The target is a Yippee domain-containing protein from Vitis vinifera.

Target sequence: MGRIFVVEFERNSETMFFCCGSCGTGIAHRDKLAASFTSPDDPGIKIHHFDEIKNVVIGGPSTEVAALSQDMVVAADINCVTCNNLLGWKFLHFNSIPIETINQIVLVPAELKLWNGTEMVDATTI

Starting minibinder sequence: QEEIYSVIQAFRNKKTGRRVVVALPARGKTYEEAKARAERVKERMERRGYEVIVSVIFYRKPQ

Predicted starting complex, target first:
Amino acid sequence: MGRIFVVEFERNSETMFFCCGSCGTGIAHRDKLAASFTSPDDPGIKIHHFDEIKNVVIGGPSTEVAALSQDMVVAADINCVTCNNLLGWKFLHFNSIPIETINQIVLVPAELKLWNGTEMVDATTI
Amino acid sequence: QEEIYSVIQAFRNKKTGRRVVVALPARGKTYEEAKARAERVKERMERRGYEVIVSVIFYRKPQ
């Protein structure tokens, strides 16, 4: 069994960060949230684009789509390093895709909690 | 003003059970264009032996 490396997020009045909703592991500071997306078909469905996250395991490139269309960007799963809960996806470089779409990280706020400086709240509130 | 959509789709290979998740670039496309592309990709993947698990269009909300 390999050693698990976890970066500590301090819970105090000066910090705001997202955590794994299943186990509480710190994932990303609030100021790394770059964009939020909602679905026009269901406003309760959201994803968050982060510039930087911690304490995750990112899957390797999938061979399932190696022969598929060049217009697709394959995503790797992002799992909590502690409990392995699926948190979202990282868009991987595949074929000649524009650089601004590469390495984008999206997490599902329904799988997260937010430390807001006072308490843990549902991450879907933002 | 430019509309920003992201399409995320997940498929399962019916033979192996393995999942693949993809994004479809939709910069500069309308909702209808992004939806039509998502449907075309869904049909193509079904023909190639994949089951569609999810196909969702997202609209970027300003911060």

All structures and binding effects described here are computed estimates, and it would take experiments to confirm them.

The first variant makes two binder mutations, A23V and V41F. A23, in strand 2, forms a backbone hydrogen bond with the target's V73 and rests against its F91, while V41, in helix 1, contacts the target's M72. Predicted binding is greatly reduced, and no reliable complex emerges. Both side chains grow, so crowding is plausible, but either could be responsible. The starting design stays.

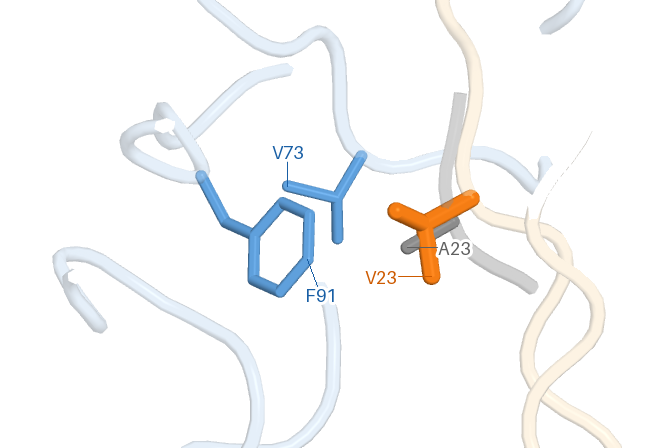
A23V beside the target's V73 and F91, with the old side chain in gray, the new one in orange and target residues in blue. The close-ups each come from a single predicted structure, whose polar contacts are dashed; only those that persist from model to model count as bonds in the text.

Next come Y31E, R44Y and V56G. In helix 1, Y31 touches the target's P40 and hydrogen-bonds to its D41, and R44 forms a salt bridge with the target's D71. V56, in strand 3, only grazes the target. This variant ranks far lower and cannot be placed with confidence. Losing the charge pair or the tyrosine contacts could matter, and glycine tends to destabilize strands.

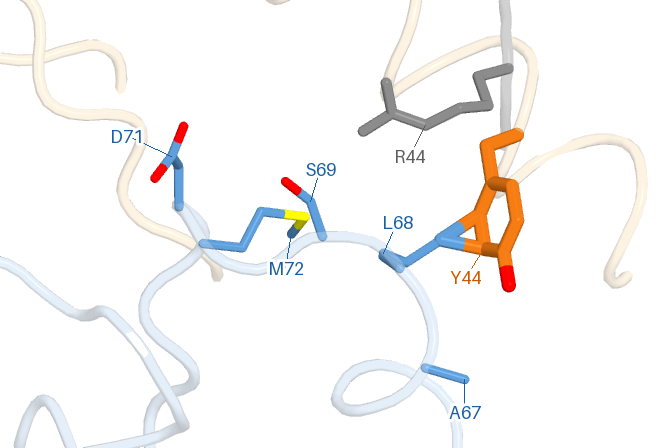
R44Y with the target's A67, L68, S69, D71 and M72.

A23D, on its own, changes the alanine that lies against the target's F91. Predicted binding is sharply reduced, leaving no trustworthy binding mode. The likely problem is a carboxylate forced against an aromatic ring, away from water, where it may also disturb the backbone pairing with the target's V73.

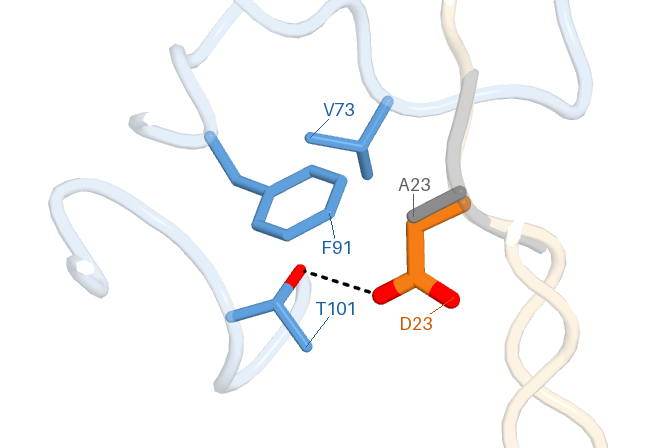
A23D near the target's V73, F91 and T101.

I4Y and F58I are tried together. I4, in strand 1, just brushes the target's F37, whereas F58, in strand 3, nestles among the target's F37, T38, I45, K46 and I47. The pair ranks much lower, with no dependable complex. Isoleucine may fill that broad site less well than a flat ring, though the tyrosine could contribute too.

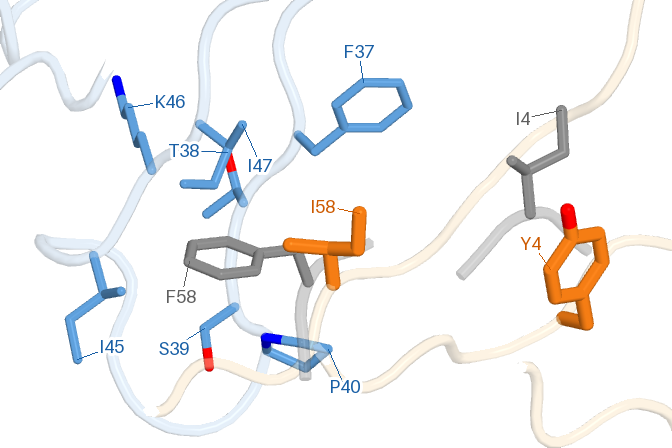
F58I and I4Y with target residues including F37, T38, I45, K46 and I47.

Another variant combines I8F, V20L and R44F. I8, in strand 1, contacts the target's F91, V20 in strand 2 contacts its V65, and R44 pairs with its D71. Predicted binding is heavily reduced, and the binder's placement is uncertain. Phenylalanine cannot replace the salt bridge, and the added bulk at 8 and 20 may be hard to fit.

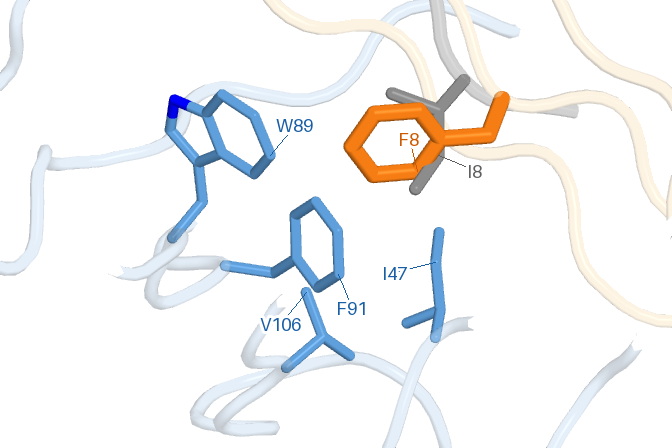
I8F among the target's I47, W89, F91 and V106.

K61E reverses a charge in the loop after strand 3, where K61 makes a backbone hydrogen bond with the target's S36. It ranks higher and becomes the best design so far. E61 keeps that bond, lies against the target's S36 and T38, and forms a salt bridge with the target's K46. Replacing a like charge near that lysine with an opposite one probably explains the gain.

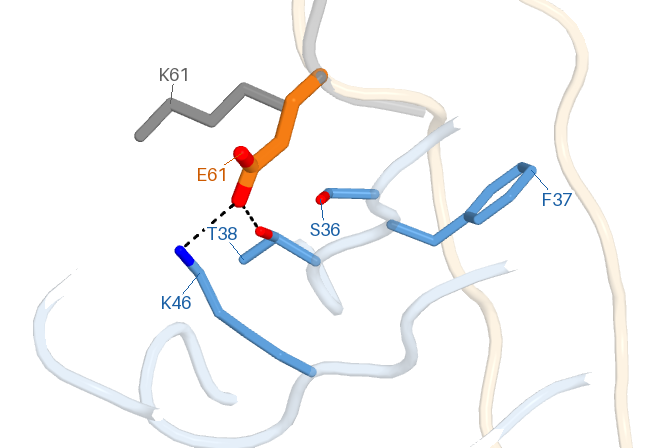
K61E with the target's S36, F37, T38 and K46.

On that background come V21L, Y50H and R60K. V21, in strand 2, pairs its backbone with the target's A75 and touches its W89. In strand 3, Y50 hydrogen-bonds to the target's E64 and R60 lies on the target's A35 and F37. The variant ranks far lower than the best design so far. The substitutions look conservative, and with no credible complex the cause stays open.

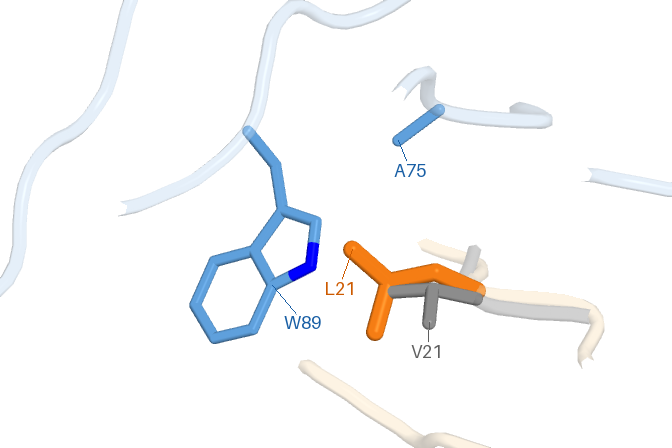
V21L next to the target's A75 and W89.

P25V and R44H follow. P25, in strand 2, touches the target's V73 and I99, while R44 bonds to the target's S69 and D71. Predicted binding is strongly reduced. V25 contacts the target's T101 instead, and H44 hydrogen-bonds to the backbone of the target's A67. Histidine is shorter than arginine and mostly neutral, so the lost salt bridge is a reasonable suspect, though it is not tested alone.

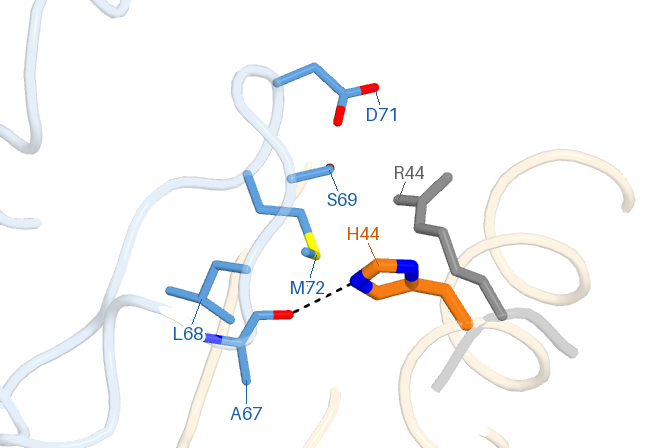
R44H with the target's A67, L68, S69, D71 and M72.

The next set is P25F, R60L and E61L. It replaces the proline by the target's V73 and I99, the arginine on its A35 and F37, and the glutamate paired with its K46. This ranks much lower, without a convincing bound arrangement. Leucine cannot form the salt bridge at 61, and a phenyl ring may be too large at 25.

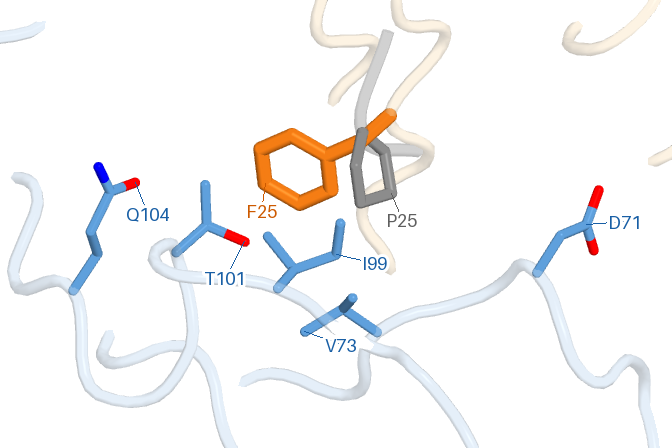
P25F near the target's D71, V73, I99, T101 and Q104.

R48H and Y59I change helix 1 and strand 3. R48 hydrogen-bonds to the backbone of the target's A67, and Y59 pairs with the backbone of the target's T38 while touching T38 and P40. Predicted binding is improved, and both mutations are carried forward. H48 now rests on the target's L68, and I59 keeps the backbone bond and the P40 contact, although the binder's Y31 loses its contacts. The new histidine contact or isoleucine's preference for strands could be helping.

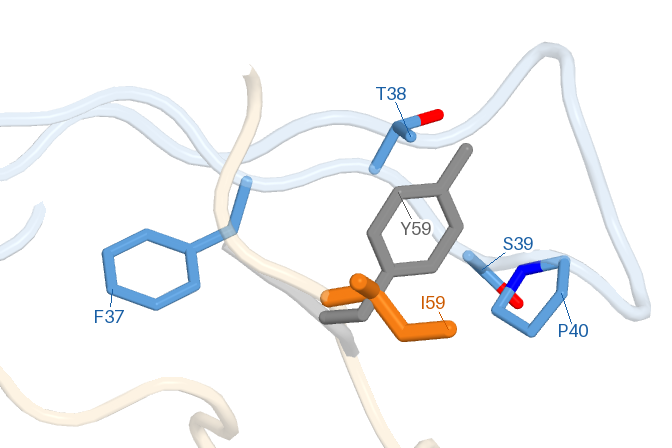
Y59I alongside the target's F37, T38, S39 and P40.

E61K puts lysine back in place of the glutamate that contacts the target's S36, F37, T38 and K46. The variant ranks lower, so E61 stays. K61 hardly reaches the target's S36, and both the salt bridge and the backbone bond are gone. Together with the earlier forward swap, this suggests that the target's K46 favors an acidic partner.

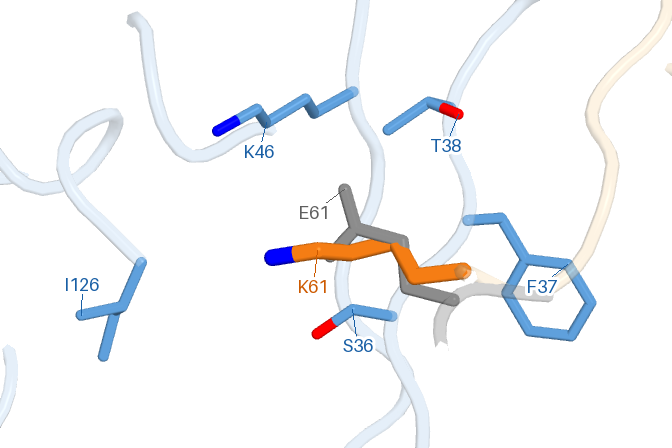
E61K with the target's S36, F37, T38, K46 and I126.

S6E, V22W and F58W arrive together. S6, in strand 1, touches the target's F37, V22 in strand 2 touches its M72 and V74, and F58 fills the site around its I45 and I47. Predicted binding is greatly reduced, and no pose can be trusted. A charge beside an aromatic ring and two bulky tryptophans are all plausible causes.

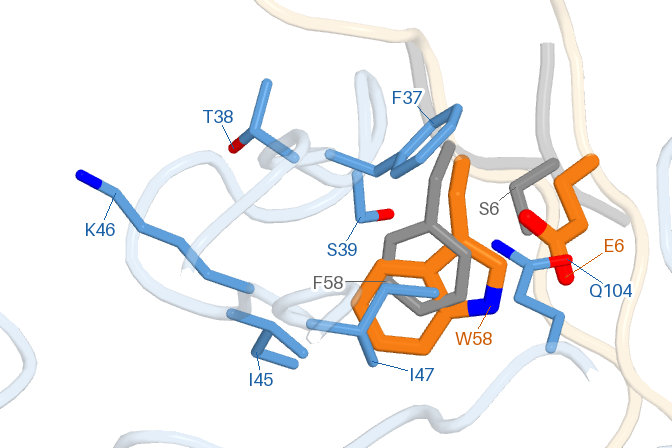
F58W and S6E with target residues including F37, I45, K46 and I47.

Next are I8F, R19V and V22L. I8 meets the target's F91, R19 in strand 2 forms a salt bridge with the target's D77, and V22 meets the target's M72 and V74. The combination ranks lower. F8 reaches the target's I47, W89, F91 and V106, and L22 keeps the valine's partners, but V19 has no lasting contact. The wider hydrophobic contact may fail to offset the lost charge pair, or may itself bring strain.

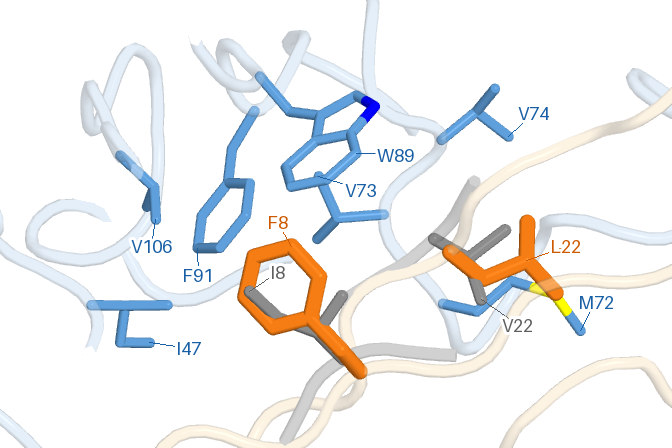
V22L and I8F with target residues including I47, M72, V74, W89 and F91.

Another variant carries N13G, R19M and E61D. N13, in strand 1, hydrogen-bonds to the target's E64, while R19 and E61 pair with the target's D77 and K46, respectively. Predicted binding is reduced. D61 retains the salt bridge and adds hydrogen bonds to the target's T38, but G13 and M19 make no consistent contact. That points tentatively to the polar interactions lost at 13 and 19.

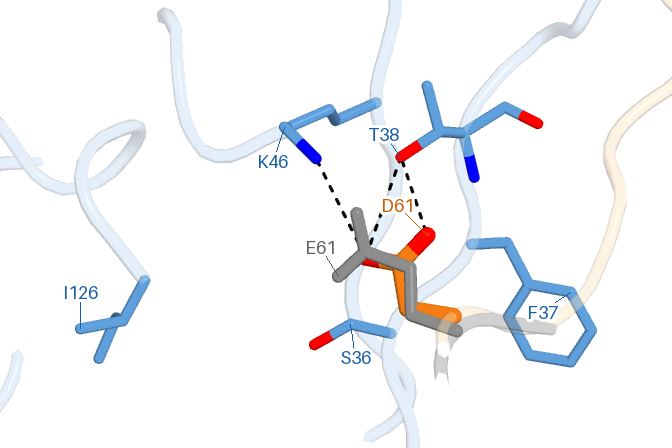
E61D with the target's S36, F37, T38, K46 and I126.

Y5W, S6I and P25I alter strands 1 and 2. Y5 skims the target's F37, S6 sits against it, and P25 now only grazes the target's D71 and M72. This variant ranks higher and becomes the best design so far. W5 contacts the target's P40, I6 reaches its F37, I47 and F91, and I25 also meets F91. Better coverage of this hydrophobic surface is the likely reason, though no single mutation can be credited.

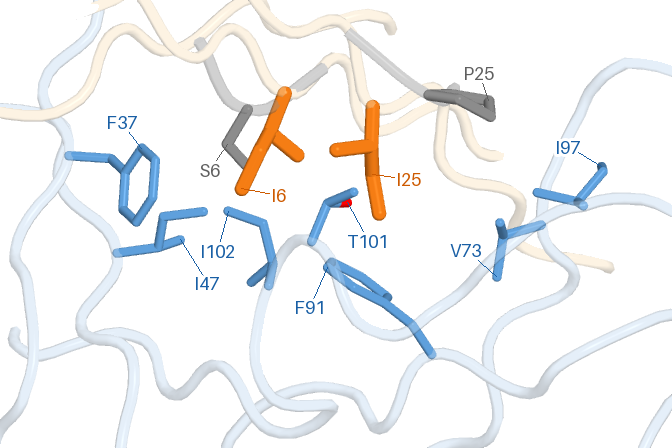
S6I and P25I with target residues including F37, I47, V73 and F91.

V21L is then paired with Y50L. V21 lies on the target's A75 and W89, and Y50 touches the target's E64 and V65, hydrogen-bonding to E64. Predicted binding is reduced. L21 keeps the valine's contacts, whereas L50 makes only glancing ones and has no hydroxyl to offer. The tyrosine looks like the more probable loss, but both variants that change it also contain V21L.

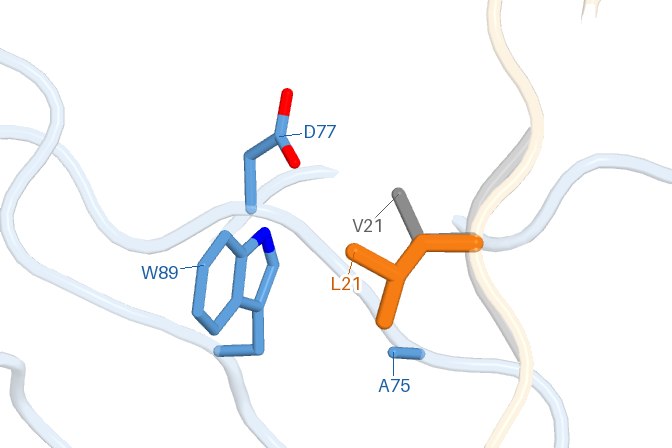
V21L beside the target's A75, D77 and W89.

R37K, F58W and E61K are combined next. R37, in helix 1, hydrogen-bonds to the backbone of the target's D71, F58 occupies its broad site, and E61 pairs with the target's K46. The result ranks far lower. K37 scarcely touches the target's D71, W58 loses the target's S39, I45 and K46, and K61 has no steady partner. E61K is unfavorable even alone, and the other losses probably add to the cost.

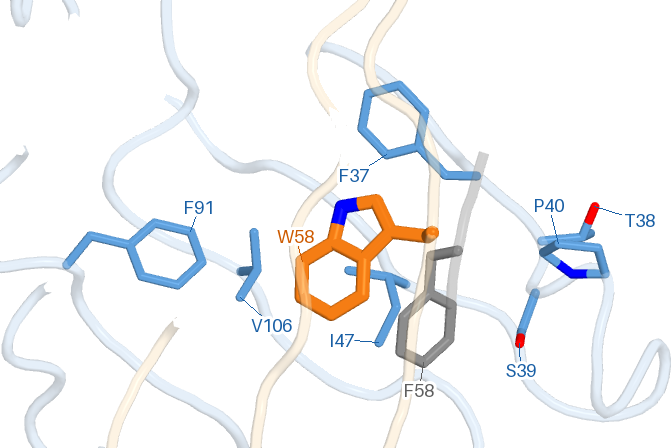
F58W with target residues including F37, T38, S39, P40 and I47.

The best design overall carries Y5W, S6I, P25I, R48H, Y59I and K61E. It ranks far higher than the starting design, and its interface is predicted with confidence.

Final sequence: QEEIWIVIQAFRNKKTGRRVVVALIARGKTYEEAKARAERVKERMERHGYEVIVSVIFIREPQ

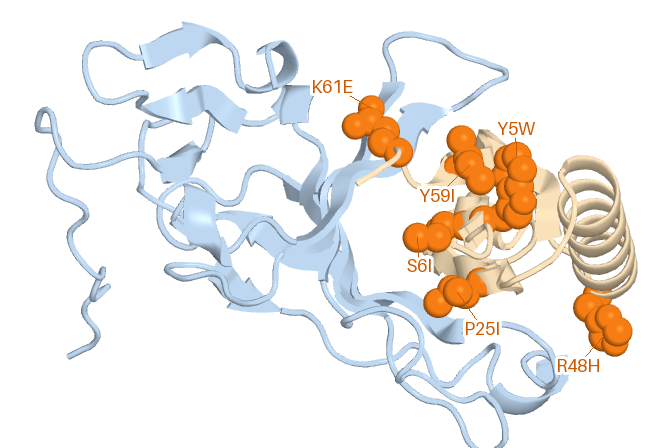
The whole final complex, with the target in pale blue, the binder in pale orange and the side chains that differ from the start as orange spheres.

For this target, the predictions favor a binder that pairs backbones along two strand edges: binder positions 21 and 23 with the target's A75 and V73, and positions 57, 59 and 61 with the target's S39, T38 and S36. Between these edges, they favor branched hydrophobic side chains such as I6, I8, V21 and I25 over the target's F37, I47, W89 and F91, with a small alanine at 23 and phenylalanine at 58. The binder's W5 and H48 add contacts with the target's P40 and L68.

Around that core, the predictions favor complementary polar groups. The clearest case is an acid at binder position 61 facing the target's K46. Arginines at 19 and 44 for the target's D77 and D71, and tyrosine at 50 for its E64, also appear useful, though that evidence comes only from combined mutations.

The best-supported things to avoid are aspartate at 23 and lysine at 61. Enlarging the side chains at 8, 21 or 22, or replacing F58, also accompanies reduced predicted binding each time, always alongside other changes.